Engineer: The target is a bacterial ABM domain-containing protein, with this sequence: MIWMEFIKVQTSRANVAAMLKAFVLECKQYKGLLDAKVFVHTIVEDCSLCLLWKTDKAEPLGSNLGLHLSNTLKKYGLVDHSVWVEKEEIGEKLS

The starting nanobody, numbered sequentially rather than by an antibody scheme, is: QVQLVESGGGLVQAGGSLRLSCAASGNIFSIRIVGWYRQTPGSQRELVATIFLSKDGGAGNTNYVDSVKGRFTISGDNAKNTVYLQMSSLKPEDTAVYYCNLDQISVPRLRNYDYWGQGTQVTVSS

Predicted starting complex, target first:
Amino acid sequence: MIWMEFIKVQTSRANVAAMLKAFVLECKQYKGLLDAKVFVHTIVEDCSLCLLWKTDKAEPLGSNLGLHLSNTLKKYGLVDHSVWVEKEEIGEKLS
Amino acid sequence: QVQLVESGGGLVQAGGSLRLSCAASGNIFSIRIVGWYRQTPGSQRELVATIFLSKDGGAGNTNYVDSVKGRFTISGDNAKNTVYLQMSSLKPEDTAVYYCNLDQISVPRLRNYDYWGQGTQVTVSS
């Protein structure tokens, strides 16, 4: 199944986005990880990390990787960590 | 293990300059945040400046507390595992013990390692 986790950091520190970019560079060897991307807020210093997974099931509280990164980032800002699953289209099902 | 050695503190007149150094030795990871903190007696340590370092990306983004912006500059040398704090236009209120902090982050090991130096005294006379 395809699922993602989204780690948002509310911060006034410009170096948090650079941290997230370096985390992405070290993520490339995780089994089931399809992609990792950093997003920055258009107005404030807030930034986000998105981890996109293809695994047998989603982790409702986040992956071990996501939990580690989320806990690390709590030193540098207010962290919100959420997990999302791809929604199947209603009335059409492909196997 | 990691060891941090701070140097460059001392006594200086107001308006003067100092350069602090923090040399790290031991098992230094790629992803690090290095910070300078300062403390006066009876107060908690407070952040002064941080720099992000990656061995793949070199010295990165910096961050400063408002009271030192435009006066202090943090920089890093990945080849020497050394971080500097250039302090200019020093004021008596900058008098403190300055501490180097190294926060090493291992993504593959899912672990963080935090280290502090011994501190170096900076005294700014009027």

Analyst: Every structure and effect described here comes from a computed prediction of the interface, not from measurement.

Engineer: Does the F52V variant enhance binding to the target?

Analyst: No, it sharply reduces predicted binding. The binder's Phe52, in CDR2, rests against Ala18, Met19 and Ala22 on a target helix. With valine, the nanobody has no reliable placement. In this sequence, the small side chain may leave that hydrophobic patch poorly covered.

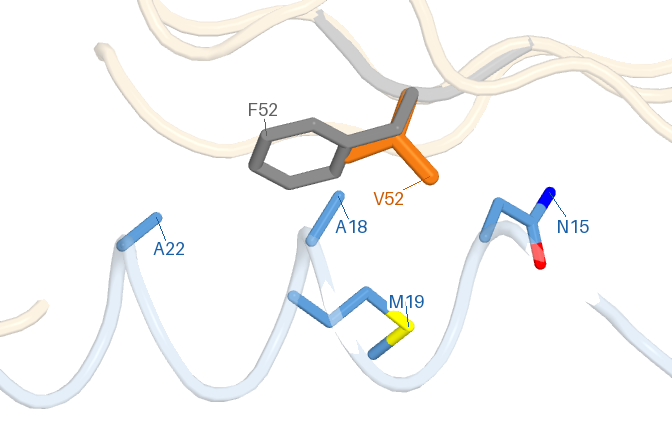
F52V is overlaid on the parent's pose near target Ala18, Met19 and Ala22, with the old side chain gray, the new one orange and target residues blue. These views use one predicted model apiece and draw its polar contacts as dashes; the text counts only contacts that most of the models share.

Engineer: Verdict on S30Y+I31L+V107Y?

Analyst: Strongly detrimental in the prediction. In CDR1, Ser30 only grazes target Glu26, while Ile31 lies against target Ala22, Phe23 and Glu26. Val107, in CDR3, also meets Phe23 and Glu26, and its backbone hydrogen-bonds to target Tyr30. The variant's pose is uncertain. A tyrosine at 107 might crowd this site, but the mutations can't be separated.

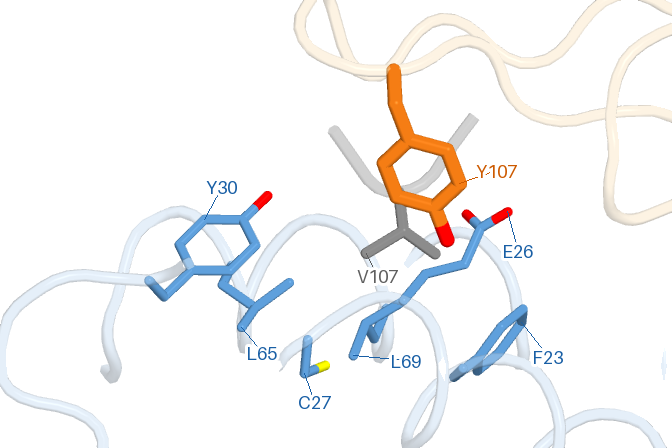
V107Y is overlaid on the parent's pose near target Phe23, Glu26 and Tyr30.

Engineer: How should S30K+I105V+R111T rank against the parent sequence?

Analyst: Below it in predicted binding. The binder's Ser30 and Arg111 are marginal contacts, with Arg111 just brushing target His68, whereas Ile105 in CDR3 sits against target Phe23 and Thr72. Trimming that isoleucine could loosen the packing, though no dependable pose emerges to show it.

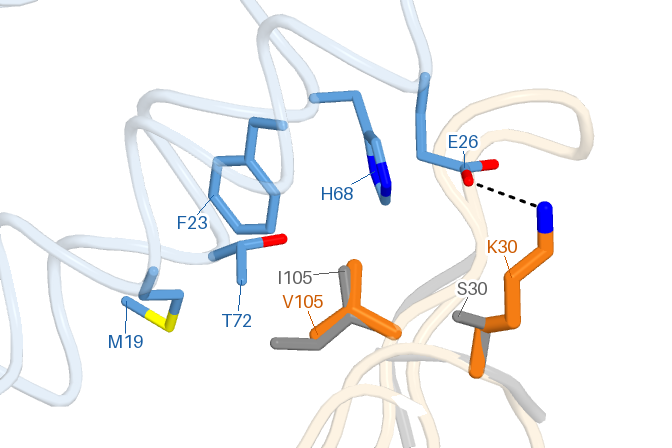
I105V and S30K are shown with target Phe23, Glu26 and Thr72.

Engineer: Does D103E+V107I+R111K enhance binding?

Analyst: Yes, it enhances predicted binding and becomes the parent sequence. In CDR3, Glu103 keeps the aspartate's salt bridge to target Lys75 and hydrogen bond to target Tyr76. Ile107 retains valine's contacts and adds packing against target Tyr30, while Lys111 stays peripheral. Some contacts go, including the hydrogen bond from binder Thr50 to target Asn15. Fuller packing at 107 is a plausible contributor, but the gain belongs to the set.

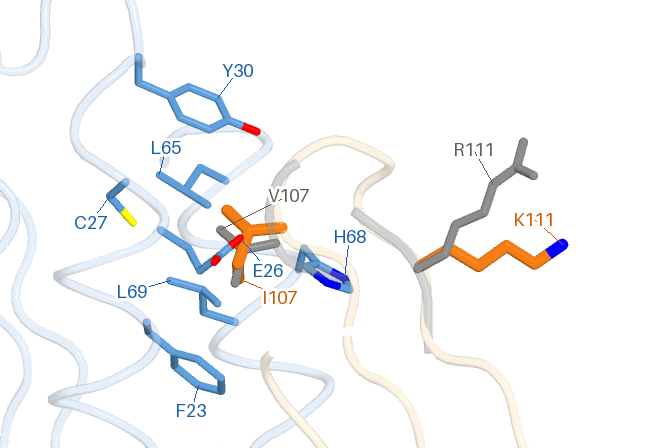
V107I and R111K are shown with target Phe23, Glu26, Tyr30 and His68.

Engineer: Verdict on I31V+L110Y?

Analyst: Predicted to be very detrimental. The binder's Leu110, in CDR3, nestles against Asn64, Leu65 and His68 on a target helix, and its backbone hydrogen-bonds to His68. Tyrosine may be too bulky there, or valine too short to replace Ile31 beside target Phe23. The complex is too uncertain to tell.

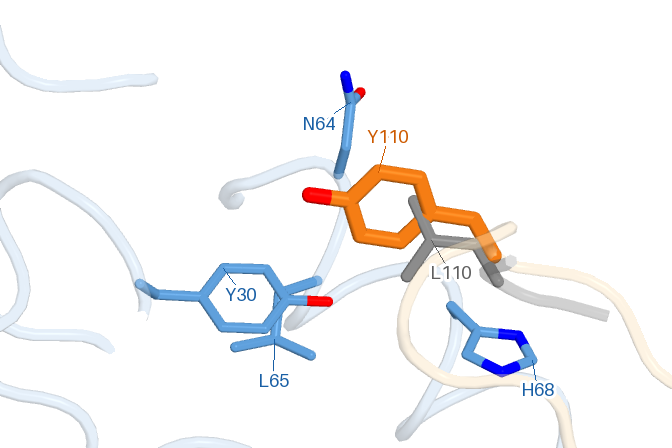
L110Y is shown with target Asn64, Leu65 and His68.

Engineer: How does F52V rank against the current parent sequence?

Analyst: Far below it in the prediction. Phe52 still covers target Ala18, Met19 and Ala22 in the parent, and valine again leaves the pose unresolved. The CDR3 mutations already adopted don't make up for it.

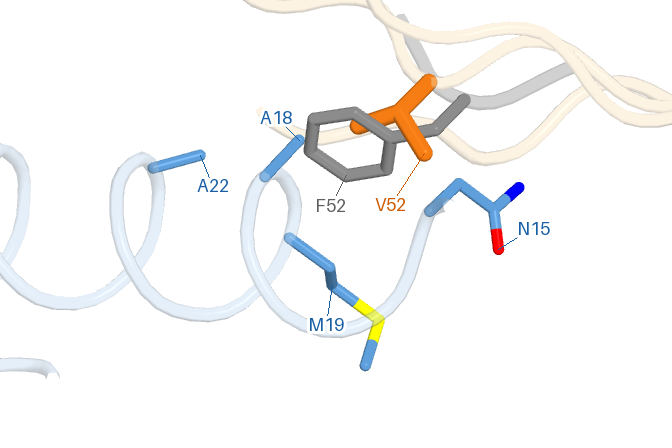
F52V is shown with target Asn15, Ala18, Met19 and Ala22.

Engineer: Does F52S+E103W+P108Y enhance binding?

Analyst: No, expected binding drops steeply, and no trustworthy pose is found. Serine removes the hydrophobic ring at 52, and tryptophan removes the charge that pairs with target Lys75. The binder's Pro108 only skims target Glu26 and Tyr30, although replacing it could reshape CDR3. Any of these might contribute.

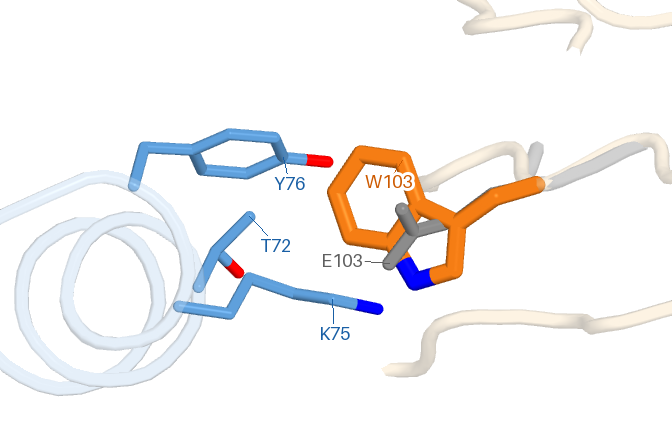
E103W is overlaid on the parent's pose near target Thr72, Lys75 and Tyr76.

Engineer: Verdict on T50A+F52N?

Analyst: Heavily detrimental, as modelled. In the parent's CDR2, Thr50 makes only glancing contact with target Arg13, while Phe52 covers the patch around target Met19. Polar asparagine is probably a poor match for that surface, but the variant doesn't dock convincingly and Thr50 changes too.

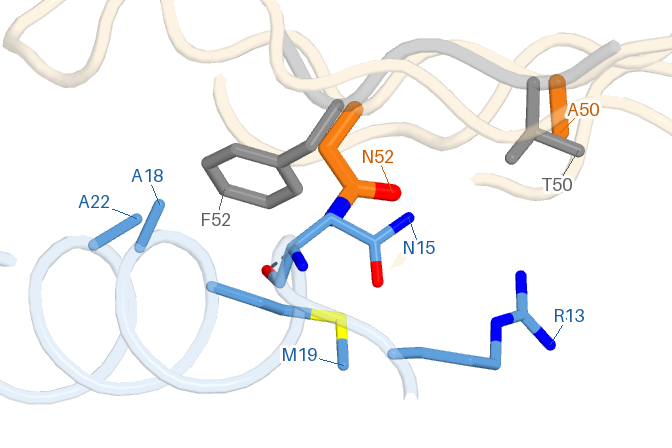
F52N and T50A are shown with target Arg13, Asn15 and Met19.

Engineer: How should D56L+L110Q rank against the parent sequence?

Analyst: Below it, by prediction. In CDR2, Leu56 removes the aspartate's like-charge approach to target Glu26 and leans on target Leu25. Gln110 gains a hydrogen bond to target Tyr30, but loses leucine's contact with Leu65 and its backbone bond to His68. Binder Ser106 also loses its backbone bond to His68, while Asn112 gains a bond there. The losses around this helix may outweigh the new contacts.

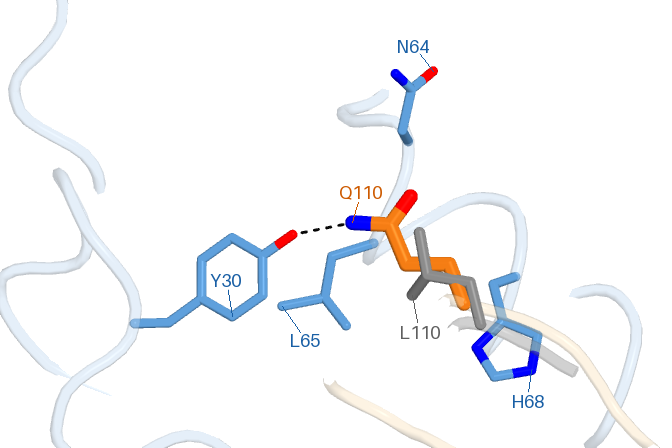
L110Q is shown with target Tyr30, Asn64, Leu65 and His68.

Engineer: Does F52I+L110G enhance binding?

Analyst: No, predicted binding is much weaker, with no settled pose. Isoleucine keeps position 52 hydrophobic but changes its shape beside target Met19. Glycine removes the side chain that meets target Asn64, Leu65 and His68, and may make CDR3 floppier. Both ends of the interface change, so the cause is open.

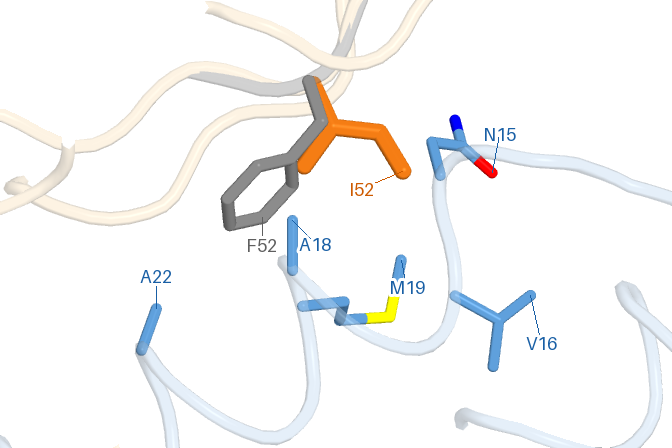
F52I is overlaid on the parent's pose near target Ala18, Met19 and Ala22.

Engineer: Verdict on I33V?

Analyst: Beneficial in the prediction, so it joins the parent sequence. Ile33, in CDR1, presses against target Met19 and Tyr76, whereas valine touches them only lightly. The contacts don't explain the gain. Perhaps the smaller side chain lets neighboring residues settle more comfortably.

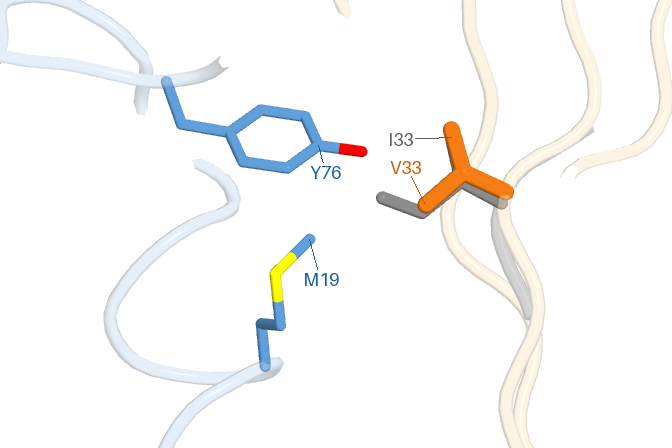
I33V is shown with target Met19 and Tyr76.

Engineer: How should S30M+G58L+I107D rank against the parent sequence?

Analyst: Far below it in computed binding, and its placement is unreliable. The binder's Ser30 and Gly58 sit at the fringe, near target Glu26 and Ala18 respectively. Ile107 lies against target Phe23 and Glu26, so aspartate would put a negative charge beside an aromatic ring and another acid. That is a likely problem, though it isn't isolated.

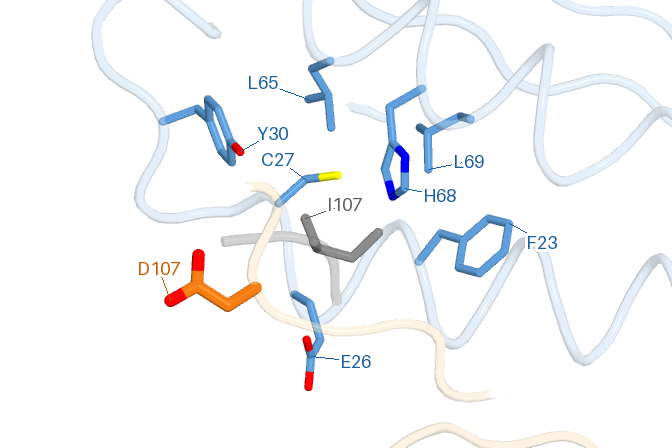
I107D is overlaid on the parent's pose near target Phe23, Glu26 and Tyr30.

Engineer: Does S30D+I105G+N112A enhance binding?

Analyst: No, it greatly reduces predicted binding. Glycine strips away the side chain that meets target Phe23 and Thr72, and alanine can't make the side-chain hydrogen bond from Asn112 to Thr72. Aspartate at binder position 30 might also repel target Glu26. Without a credible pose, these remain possibilities.

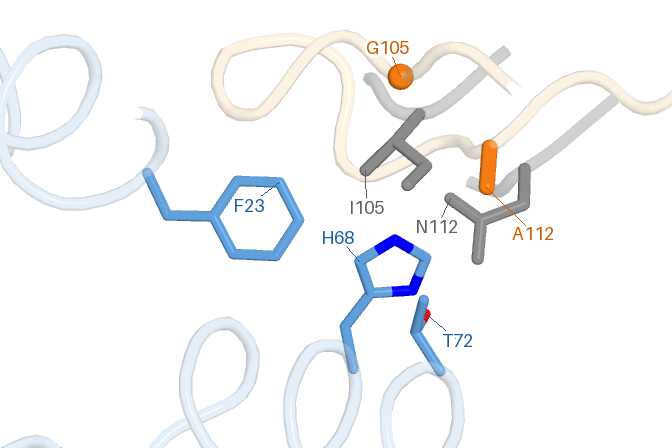
I105G and N112A are shown with target Phe23, His68 and Thr72.

Engineer: Verdict on I31Y+S106L+L110F?

Analyst: Severely detrimental, as computed. In the parent, Ile31 fits against target Ala22, Phe23 and Glu26, while Ser106 and Leu110 both hold target His68 through their backbones. Every replacement is larger, so crowding could push the loops out of position. The variant's own arrangement is undetermined.

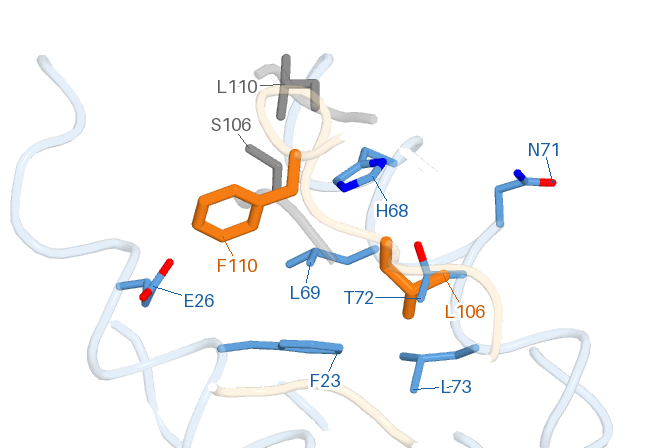
S106L and L110F are overlaid on the parent's pose near target His68, Leu69 and Thr72.

Engineer: How should F52V+P108R rank against the parent sequence?

Analyst: Far above it in predicted binding, and both mutations are carried forward. Val52 keeps target Met19, gives up Ala22 and reaches Asn15. Arg108 makes no consistent target contact, where proline brushed Glu26 and Tyr30. Elsewhere, binder Ser30 hydrogen-bonds to Glu26, Thr50 regains its bond to Asn15, Val33 settles against Tyr76, and Asp56 is no longer close to Glu26's negative charge.

Engineer: Why does F52V behave differently here?

Analyst: The context differs, since both Val33 and Arg108 are now present. Together these changes may let the nanobody seat itself a little differently, but no design separates their roles.

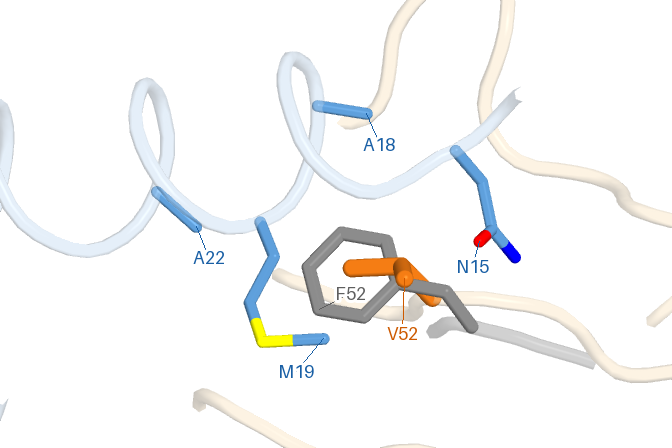
F52V is shown with target Asn15, Ala18, Met19 and Ala22.

Engineer: Does V52L+E103L+K111R enhance binding?

Analyst: No, modelled binding falls a long way. Leu103 loses the salt bridge to target Lys75 and the hydrogen bond to Tyr76. Leu52 trades target Asn15 for Ala18, and position 111 remains peripheral. Binder Val33 also leaves Tyr76, and Asp56 moves back near target Glu26. Both the missing acid and a shift in seating could be responsible.

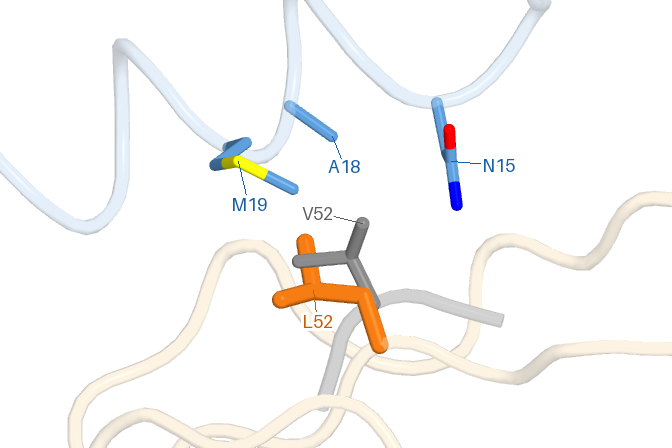
V52L is shown with target Asn15, Ala18 and Met19.

Engineer: Verdict on I31R+D56L+N112S?

Analyst: Predicted to be highly detrimental, with no clear docking arrangement. Arginine puts a long, charged side chain where Ile31 meets target Ala22 and Phe23. Serine may be too short to keep Asn112's hydrogen bonds to target His68 and Thr72. Asp56 already rests against target Leu25 in this parent, so leucine may add little. Their separate effects are unknown.

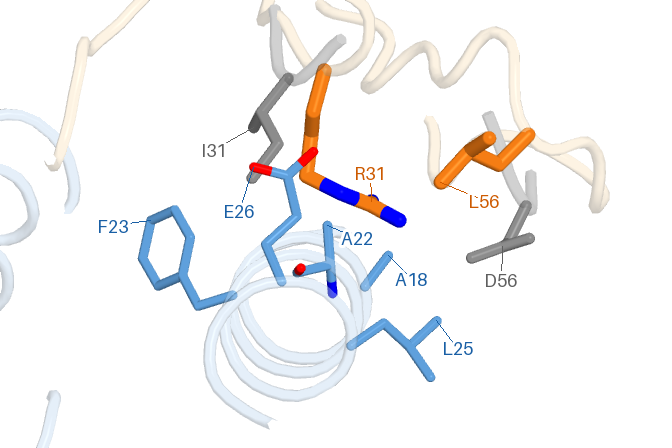
I31R and D56L are overlaid on the parent's pose near target Ala22, Phe23, Leu25 and Glu26.

Engineer: How should A59V+E103Y rank against the parent sequence?

Analyst: Far below it in the prediction. Tyr103 still lies against target Lys75, but the salt bridge and the hydrogen bond to Tyr76 are gone, as is binder Asp114's salt bridge to Lys75. In CDR2, Val59 loses alanine's faint contact with target Ala18. The pattern suggests that packing at 103 can't replace the charge, although A59V may contribute.

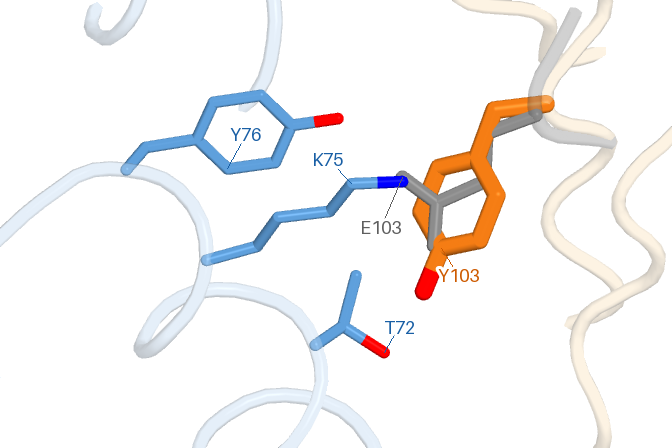
E103Y is shown with target Thr72, Lys75 and Tyr76.

Engineer: Does N112D enhance binding?

Analyst: No, it substantially reduces predicted binding. Aspartate keeps the hydrogen bonds to target His68 and Thr72 and adds packing against Thr72, so its own contacts don't explain the drop. However, binder Ser106 loses its backbone bond to His68, and Asp56 leaves target Leu25. The new charge may be costly to bury, or may unsettle CDR3.

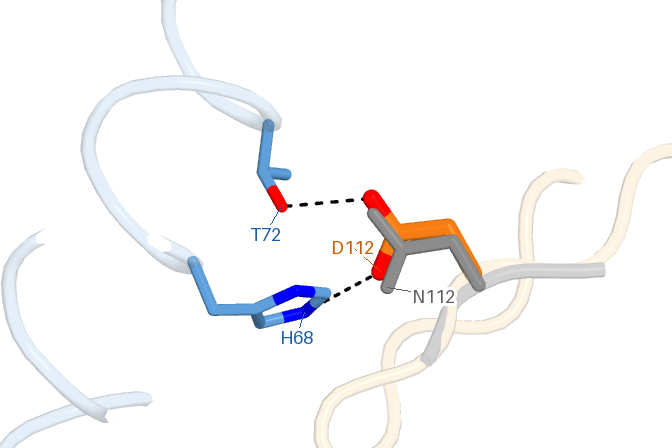
N112D is shown with target His68 and Thr72.

Engineer: Which design is best overall?

Analyst: The one carrying I33V+F52V+D103E+V107I+P108R+R111K. It has a confidently modelled interface and far better predicted binding than the start. Its sequence is: QVQLVESGGGLVQAGGSLRLSCAASGNIFSIRVVGWYRQTPGSQRELVATIVLSKDGGAGNTNYVDSVKGRFTISGDNAKNTVYLQMSSLKPEDTAVYYCNLEQISIRRLKNYDYWGQGTQVTVSS

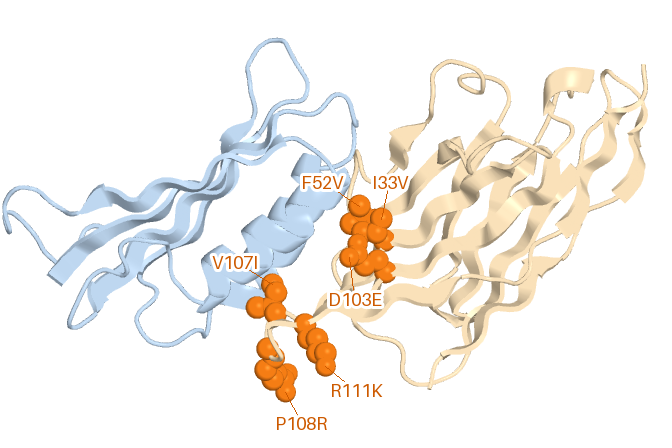
The whole final complex is shown with the target pale blue, the binder pale orange and side chains that differ from the start as orange spheres.

Engineer: What does this target want from a binder?

Analyst: The predictions favor medium-sized aliphatic side chains against its helices: Ile31, Ile105 and Ile107 around target Phe23, and Leu110 against target Leu65. They favor an acid at binder position 103, facing target Lys75 and Tyr76, with Asp114 also pairing with Lys75. Neutral Asn112 suits target His68 and Thr72, alongside the backbone bonds from Ser106 and Leu110 to His68.

Valine is favored at 33. Position 52 appears to need a hydrophobic residue against target Met19, with valine favored only in the design that also has Val33 and Arg108. Nearby, binder Thr50, Asn61 and Asn63 hold the target loop from Arg13 to Asn15.

The predictions argue against aspartate at 112. More tentatively, because the mutations come in groups, they also disfavor losing the acid at 103, placing acids near target Glu26, and putting aromatic, polar or much smaller residues at 31, 105, 107 or 110.